# Side-chain changes in an antibody Fv against a PTS sugar transporter subunit

The starting design is an antibody Fv whose loops lie across several strands of its target, PTS sugar transporter subunit IIA from Vibrionaceae, and reach an adjoining loop and helix. Every structure and binding outcome here is computed, and none is measured.

Target sequence: MVIQISGGRVIATMHEVMVKLQENRATLQAQVDDISILAAAKMLVVSGGSINWSISLETDENVQALSDATGIAAKE

Starting design: VH: EVQLVQSGAEVKKPGASVKVSCKASGYTFTASTIHWVRQAPGQGLEWIGGIRSHSGLAIYRRKFQGRVTMTADTSTSTVYMELSSLRSEDTAVYYCARSEQLRLAYWGQGTLVTVSS VL: DVQVTQSPSSLSASVGDRVTITCRSSQSIDIDYLDDLLSWYLHKPGKAPQLLIYEASNRASGVPDRFSGSGSGTDFTLTISSLQPEDFATYYCMQLYDNVLTFGQGTKVEIK

Binder residues are marked HC (heavy chain) or LC (light chain), and unmarked residues belong to the target. Numbering is sequential along each chain rather than following an antibody scheme.

HC Arg52 forms a salt bridge with Asp33 and rests against His15 and Val32, while HC Thr33 hydrogen-bonds to Gln31. CDR-H3 gathers around Glu16, with HC Leu102 also covering Ile11 and Met18. LC Asp36 pairs with Arg9 and Lys20, and LC Glu55 with Lys20. Each variant is made from, and compared with, the best design so far, called the working design.

## 1. HC Gln101Tyr

With HC Gln101Tyr, in CDR-H3, the Fv is predicted to bind more tightly. Glutamine lies against Met18 and Gln29 and hydrogen-bonds through its backbone to Glu16. Tyrosine keeps all this and reaches Thr27, although LC Tyr33 stops packing against Gln4. The broad ring probably covers these strands more fully. This variant becomes the working design.

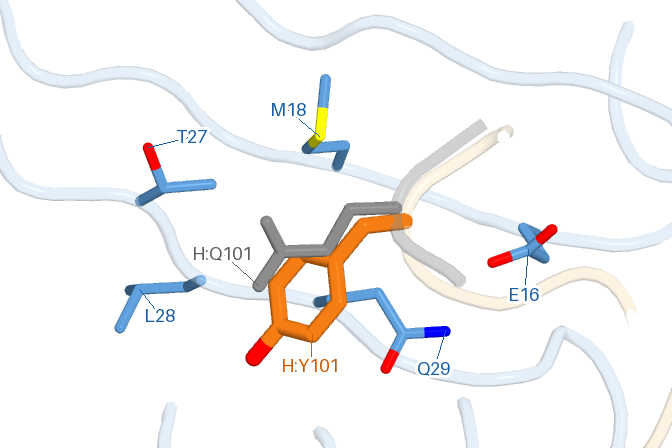
HC Gln101Tyr is shown with the old side chain gray, the new one orange, and target residues including Glu16, Met18, Thr27 and Gln29 blue. These views use one predicted model apiece and draw its polar contacts as dashes; the text counts only contacts that most of the models share.

## 2. HC Tyr101Leu

HC Tyr101Leu weakens the modelled interaction. Leucine still meets Met18 and Gln29 but misses Thr27, and neither it nor HC Leu102 keeps a backbone hydrogen bond to Glu16. LC Leu37 gains contact with Ile11. Hydrophobicity alone seems a poor substitute for the ring's reach, so tyrosine stays.

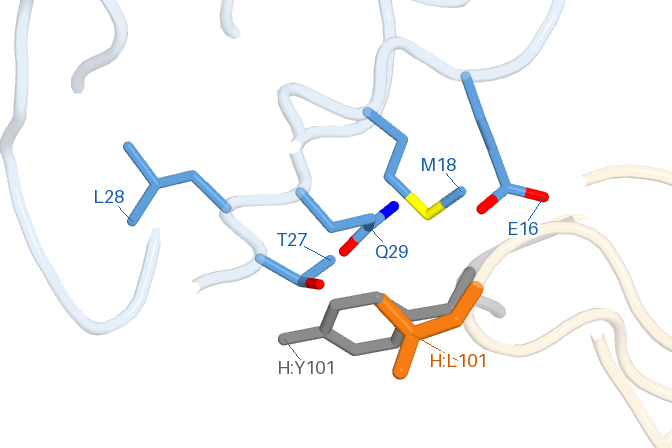
HC Tyr101Leu appears beside Glu16, Met18, Thr27 and Gln29.

## 3. HC Ala31Ser

Predicted binding improves with HC Ala31Ser, in CDR-H1. Both residues sit against Gln31, but serine adds a hydrogen bond to the helix residue Asp34. Its hydroxyl plausibly helps by giving the carboxylate a partner while adding little bulk. The change is carried forward.

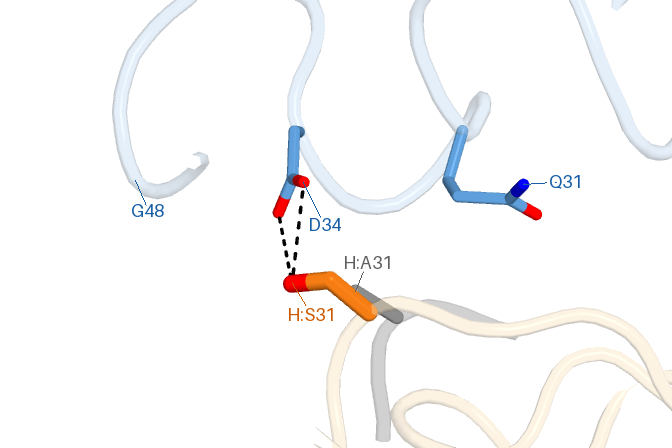
HC Ala31Ser is drawn with Gln31, Asp34 and Gly48.

## 4. LC Tyr33Met

LC Tyr33Met, in CDR-L1, makes the Fv less likely to bind, by the model. In the working design tyrosine touches Val2, whereas methionine touches Arg9 as well. These contacts do not explain the setback, though a flexible chain may be costlier to hold still than a ring. Tyrosine is retained.

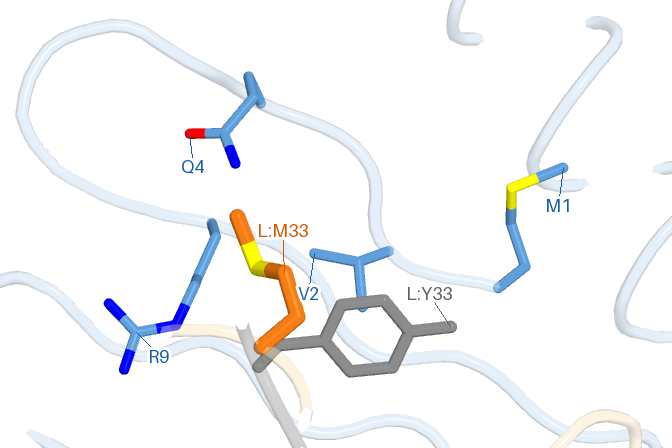
LC Tyr33Met is shown near Val2, Gln4 and Arg9.

## 5. LC Asp36Glu

The CDR-L1 variant LC Asp36Glu is predicted to bind more weakly. Aspartate forms salt bridges with Arg9 and Lys20 and lies against Ile11. Glutamate keeps Arg9 and Ile11 but loses Lys20. Since the charge is the same, the longer side chain may simply fit this spot awkwardly. The change is dropped.

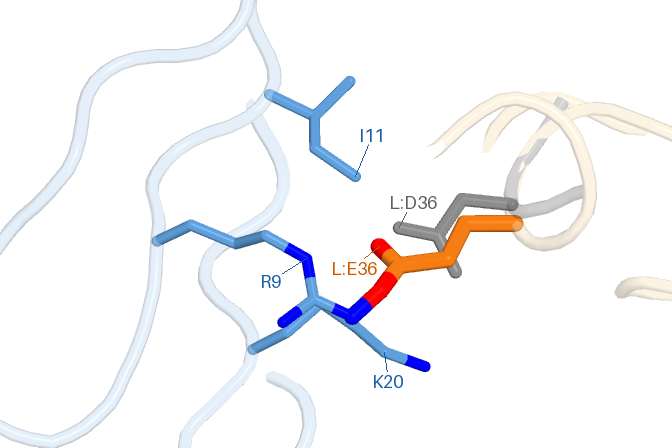
LC Asp36Glu appears with Arg9, Ile11 and Lys20.

## 6. HC Tyr101Pro

HC Tyr101Pro reduces predicted binding. Proline touches Glu16 and Gln29 but gives up Met18, Thr27 and the backbone hydrogen bond to Glu16, while LC Glu55 picks up contact with Met18. Proline has no amide hydrogen to donate and covers less surface, and either could contribute. The working design keeps tyrosine.

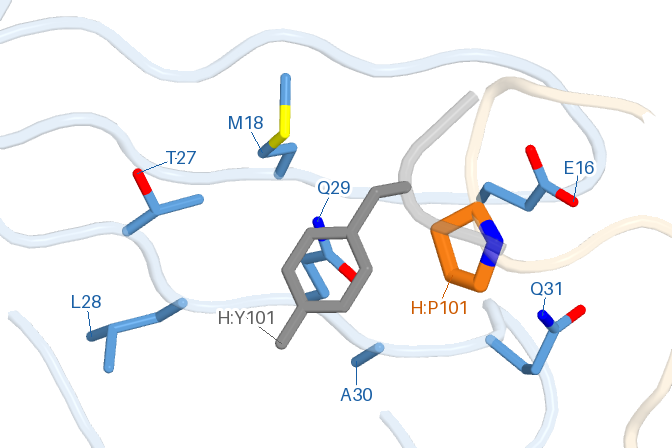
HC Tyr101Pro is drawn with Glu16, Met18 and the stretch from Thr27 to Gln31.

## 7. HC Gly50Gln

The modelled interaction gets far weaker with HC Gly50Gln, in CDR-H2. Glycine only grazes His15. Glutamine contacts Met14, and LC Asn99 gains Thr13, but hydrogen bonds vanish between HC Ser31 and Asp34 and between HC Thr33 and Gln31. A likely reading is that added bulk beside this target loop displaces the neighbouring interface. Glycine stays.

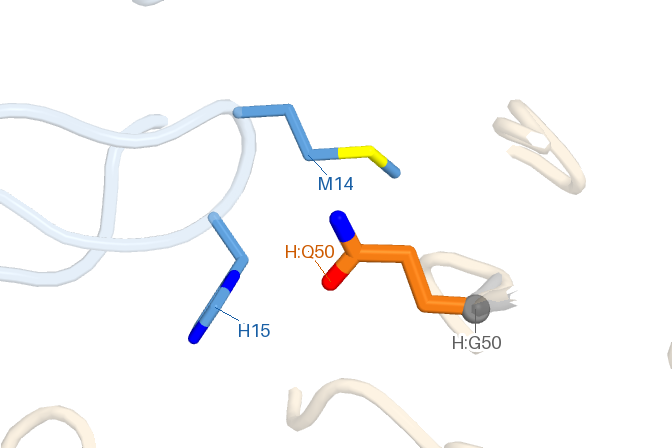
HC Gly50Gln is shown by Met14 and His15, with the old binder laid onto the new pose.

## 8. LC Tyr33Phe

With LC Tyr33Phe, predicted binding is reduced. Phenylalanine touches Gln4 and Arg9 in addition to Val2, yet hydrogen bonds are lost elsewhere: HC Ser31 to Asp34, the HC Thr33 backbone to Gln31, and the HC His54 backbone to Asp33. Removing the hydroxyl may alter how the whole Fv sits. The variant is set aside.

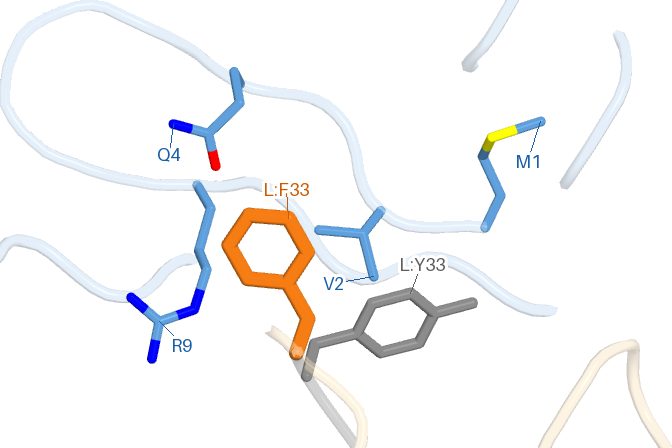
LC Tyr33Phe appears beside Val2, Gln4 and Arg9.

## 9. LC Tyr33Asp

By the model, LC Tyr33Asp is less likely to bind, and it is not kept. Aspartate loses Val2 and finds no lasting partner, despite the nearby Arg9. LC Leu96 and LC Asn99 gain contact with Thr13, but the same heavy-chain hydrogen bonds disappear as with phenylalanine. Together, the replacements suggest that both ring and hydroxyl matter here.

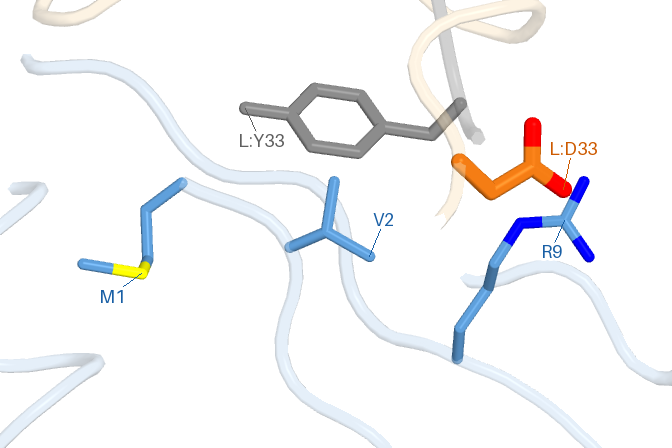
LC Tyr33Asp is drawn with Met1, Val2 and Arg9.

## 10. LC Leu101Tyr

LC Leu101Tyr, in CDR-L3, strengthens the modelled interaction. Neither residue touches the target consistently, so direct contacts offer no explanation. The larger ring might brace the surrounding binder loops, but that is conjecture. The change joins the working design.

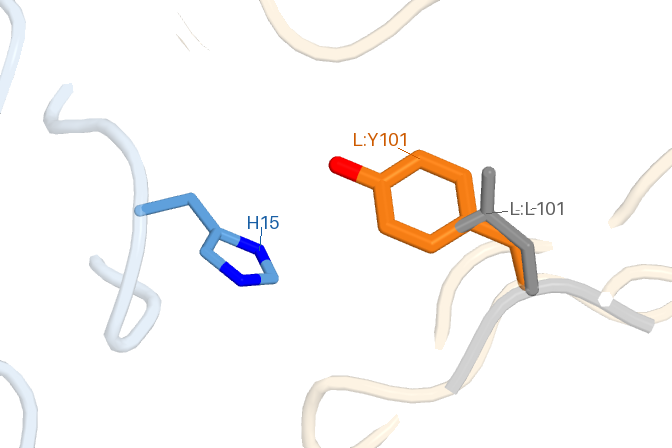
LC Leu101Tyr is shown with His15.

## 11. HC Ser53Pro

An Fv carrying HC Ser53Pro, in CDR-H2, is predicted to bind more weakly. Serine just brushes Asp33, and proline has no stable contact. The hydrogen bond from HC Ser31 to Asp34 goes, as do backbone bonds from HC Gly50 to His15 and HC His54 to Asp33. Proline's restricted backbone may distort the loop, and serine remains.

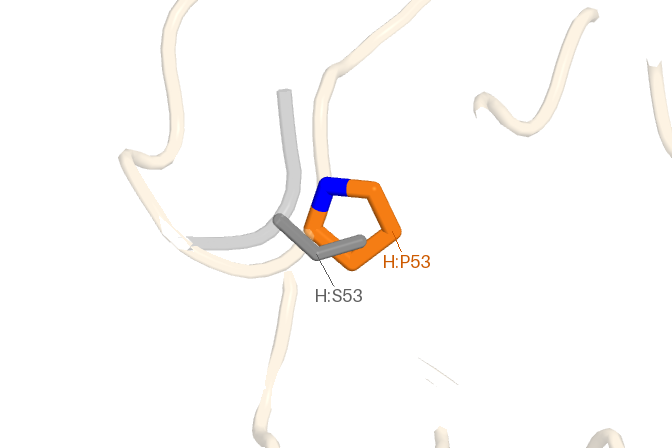
HC Ser53Pro is shown with no target residue close enough to draw.

## 12. HC Tyr101Glu

The modelled interaction gets weaker with HC Tyr101Glu. Glutamate retains Met18 and Gln29 but loses Thr27 and the backbone bond to Glu16. Hydrogen bonds from HC Ser31, HC Thr33 and HC His54 also drop out. Repulsion from Glu16 may compound the loss of the ring. Tyrosine, the only residue tried here that reaches Thr27, stays.

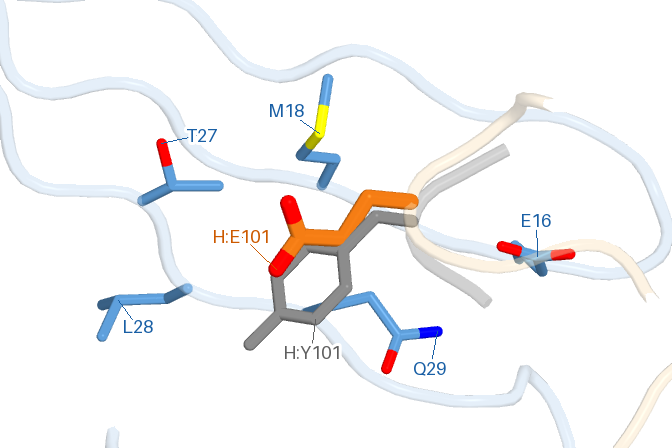
HC Tyr101Glu appears with Glu16, Met18, Thr27 and Gln29.

## 13. HC His54Lys

HC His54Lys, in CDR-H2, makes the Fv more likely to bind, by the model. Like histidine, lysine rests against Asp33 and hydrogen-bonds to it through the backbone. Its positive charge may suit this acidic helix, although no new salt bridge appears. HC Tyr101 loses its backbone bond to Glu16, which suggests that this bond is dispensable. Lysine is carried forward.

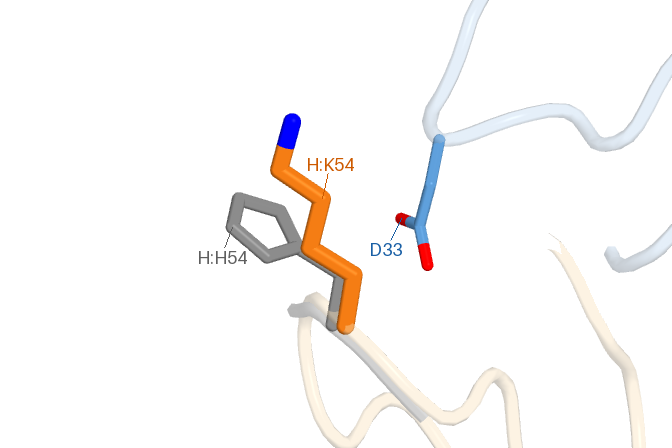
HC His54Lys is drawn beside Asp33.

## 14. HC Thr30Arg

Predicted binding is essentially unchanged by HC Thr30Arg, in CDR-H1. Threonine has only a glancing contact with Asp33, and arginine settles on no target residue. Extra positive charge in this neighbourhood is apparently not enough by itself. The working design keeps threonine.

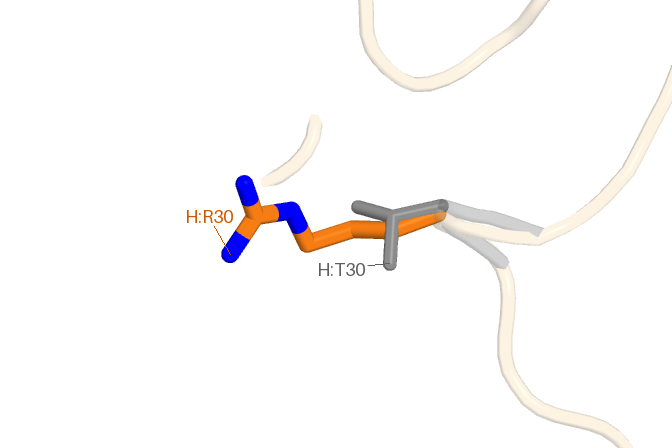
HC Thr30Arg appears without target residues, as none lies near enough.

## 15. LC Asp36Pro

LC Asp36Pro leaves the modelled interaction about as strong as before. Proline gives up Ile11 and the salt bridges to Arg9 and Lys20. Elsewhere, HC His35 meets His15, HC Arg52 bonds to the Thr70 backbone, and HC Tyr101 regains its bond to Glu16. Against that, HC Gly50 and HC Arg52 lose contacts with His15, and HC Leu102 loses Ile11. These shifts may balance out, or the salt bridges may contribute less than they appear to. Aspartate is retained.

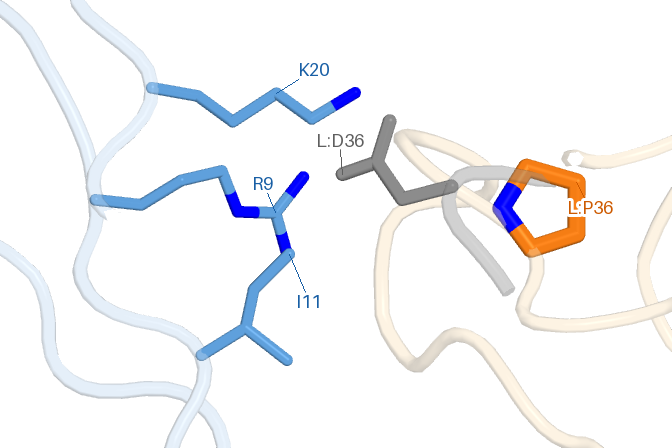
LC Asp36Pro is shown with Arg9, Ile11 and Lys20.

## 16. HC Ser53Tyr

With HC Ser53Tyr, the Fv is about equally likely to bind, by the model. Tyrosine, like serine, only skims Asp33. HC Ser31 trades a hydrogen bond to the Gly48 backbone for contact with Gln31, and HC Tyr101 gains Leu28. This position seems to tolerate bulk better than proline's constraint. Serine stays.

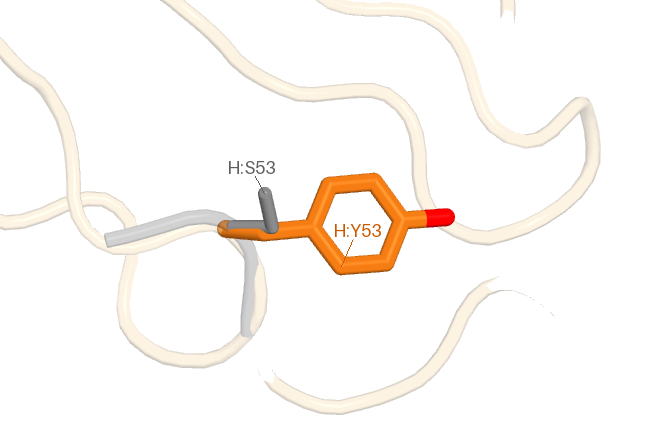
HC Ser53Tyr is drawn with no target residue in range.

## The final design and what the target favors

The best design combines HC Ala31Ser, HC His54Lys, HC Gln101Tyr and LC Leu101Tyr. It is predicted to bind far more tightly than the start, and its interface is modelled with confidence.

Final design: VH: EVQLVQSGAEVKKPGASVKVSCKASGYTFTSSTIHWVRQAPGQGLEWIGGIRSKSGLAIYRRKFQGRVTMTADTSTSTVYMELSSLRSEDTAVYYCARSEYLRLAYWGQGTLVTVSS VL: DVQVTQSPSSLSASVGDRVTITCRSSQSIDIDYLDDLLSWYLHKPGKAPQLLIYEASNRASGVPDRFSGSGSGTDFTLTISSLQPEDFATYYCMQLYDNVYTFGQGTKVEIK

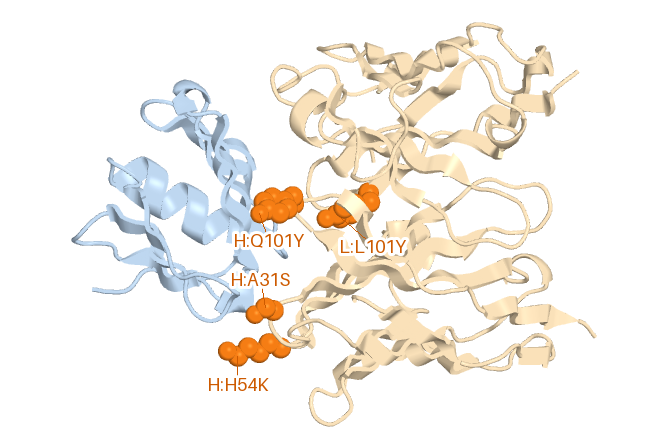
The whole final complex shows the target in pale blue, the binder in pale orange, and side chains that differ from the start as orange spheres.

Over the target's strands, the predictions favor tyrosine at HC 101, spanning Met18, Thr27 and Gln29, and at LC 33, beside Val2, Gln4 and Arg9. At the acidic helix they favor a small hydrogen-bond donor at HC 31 and lysine at HC 54. Near His15 they favor glycine at HC 50 and, for unclear reasons, tyrosine at LC 101.

Other positions carry the modelled interface but are untested: hydrophobic HC Ile59 and HC Leu102, charged HC Arg52 and LC Glu55, and hydrogen-bonding HC Thr33, HC Ser55, HC Ser99 and LC Asn99.

The predictions argue most strongly against glutamine's bulk at HC 50. They also disfavor proline at HC 53, replacing tyrosine at HC 101 or LC 33, and lengthening LC Asp36 to glutamate, even though proline is tolerated there.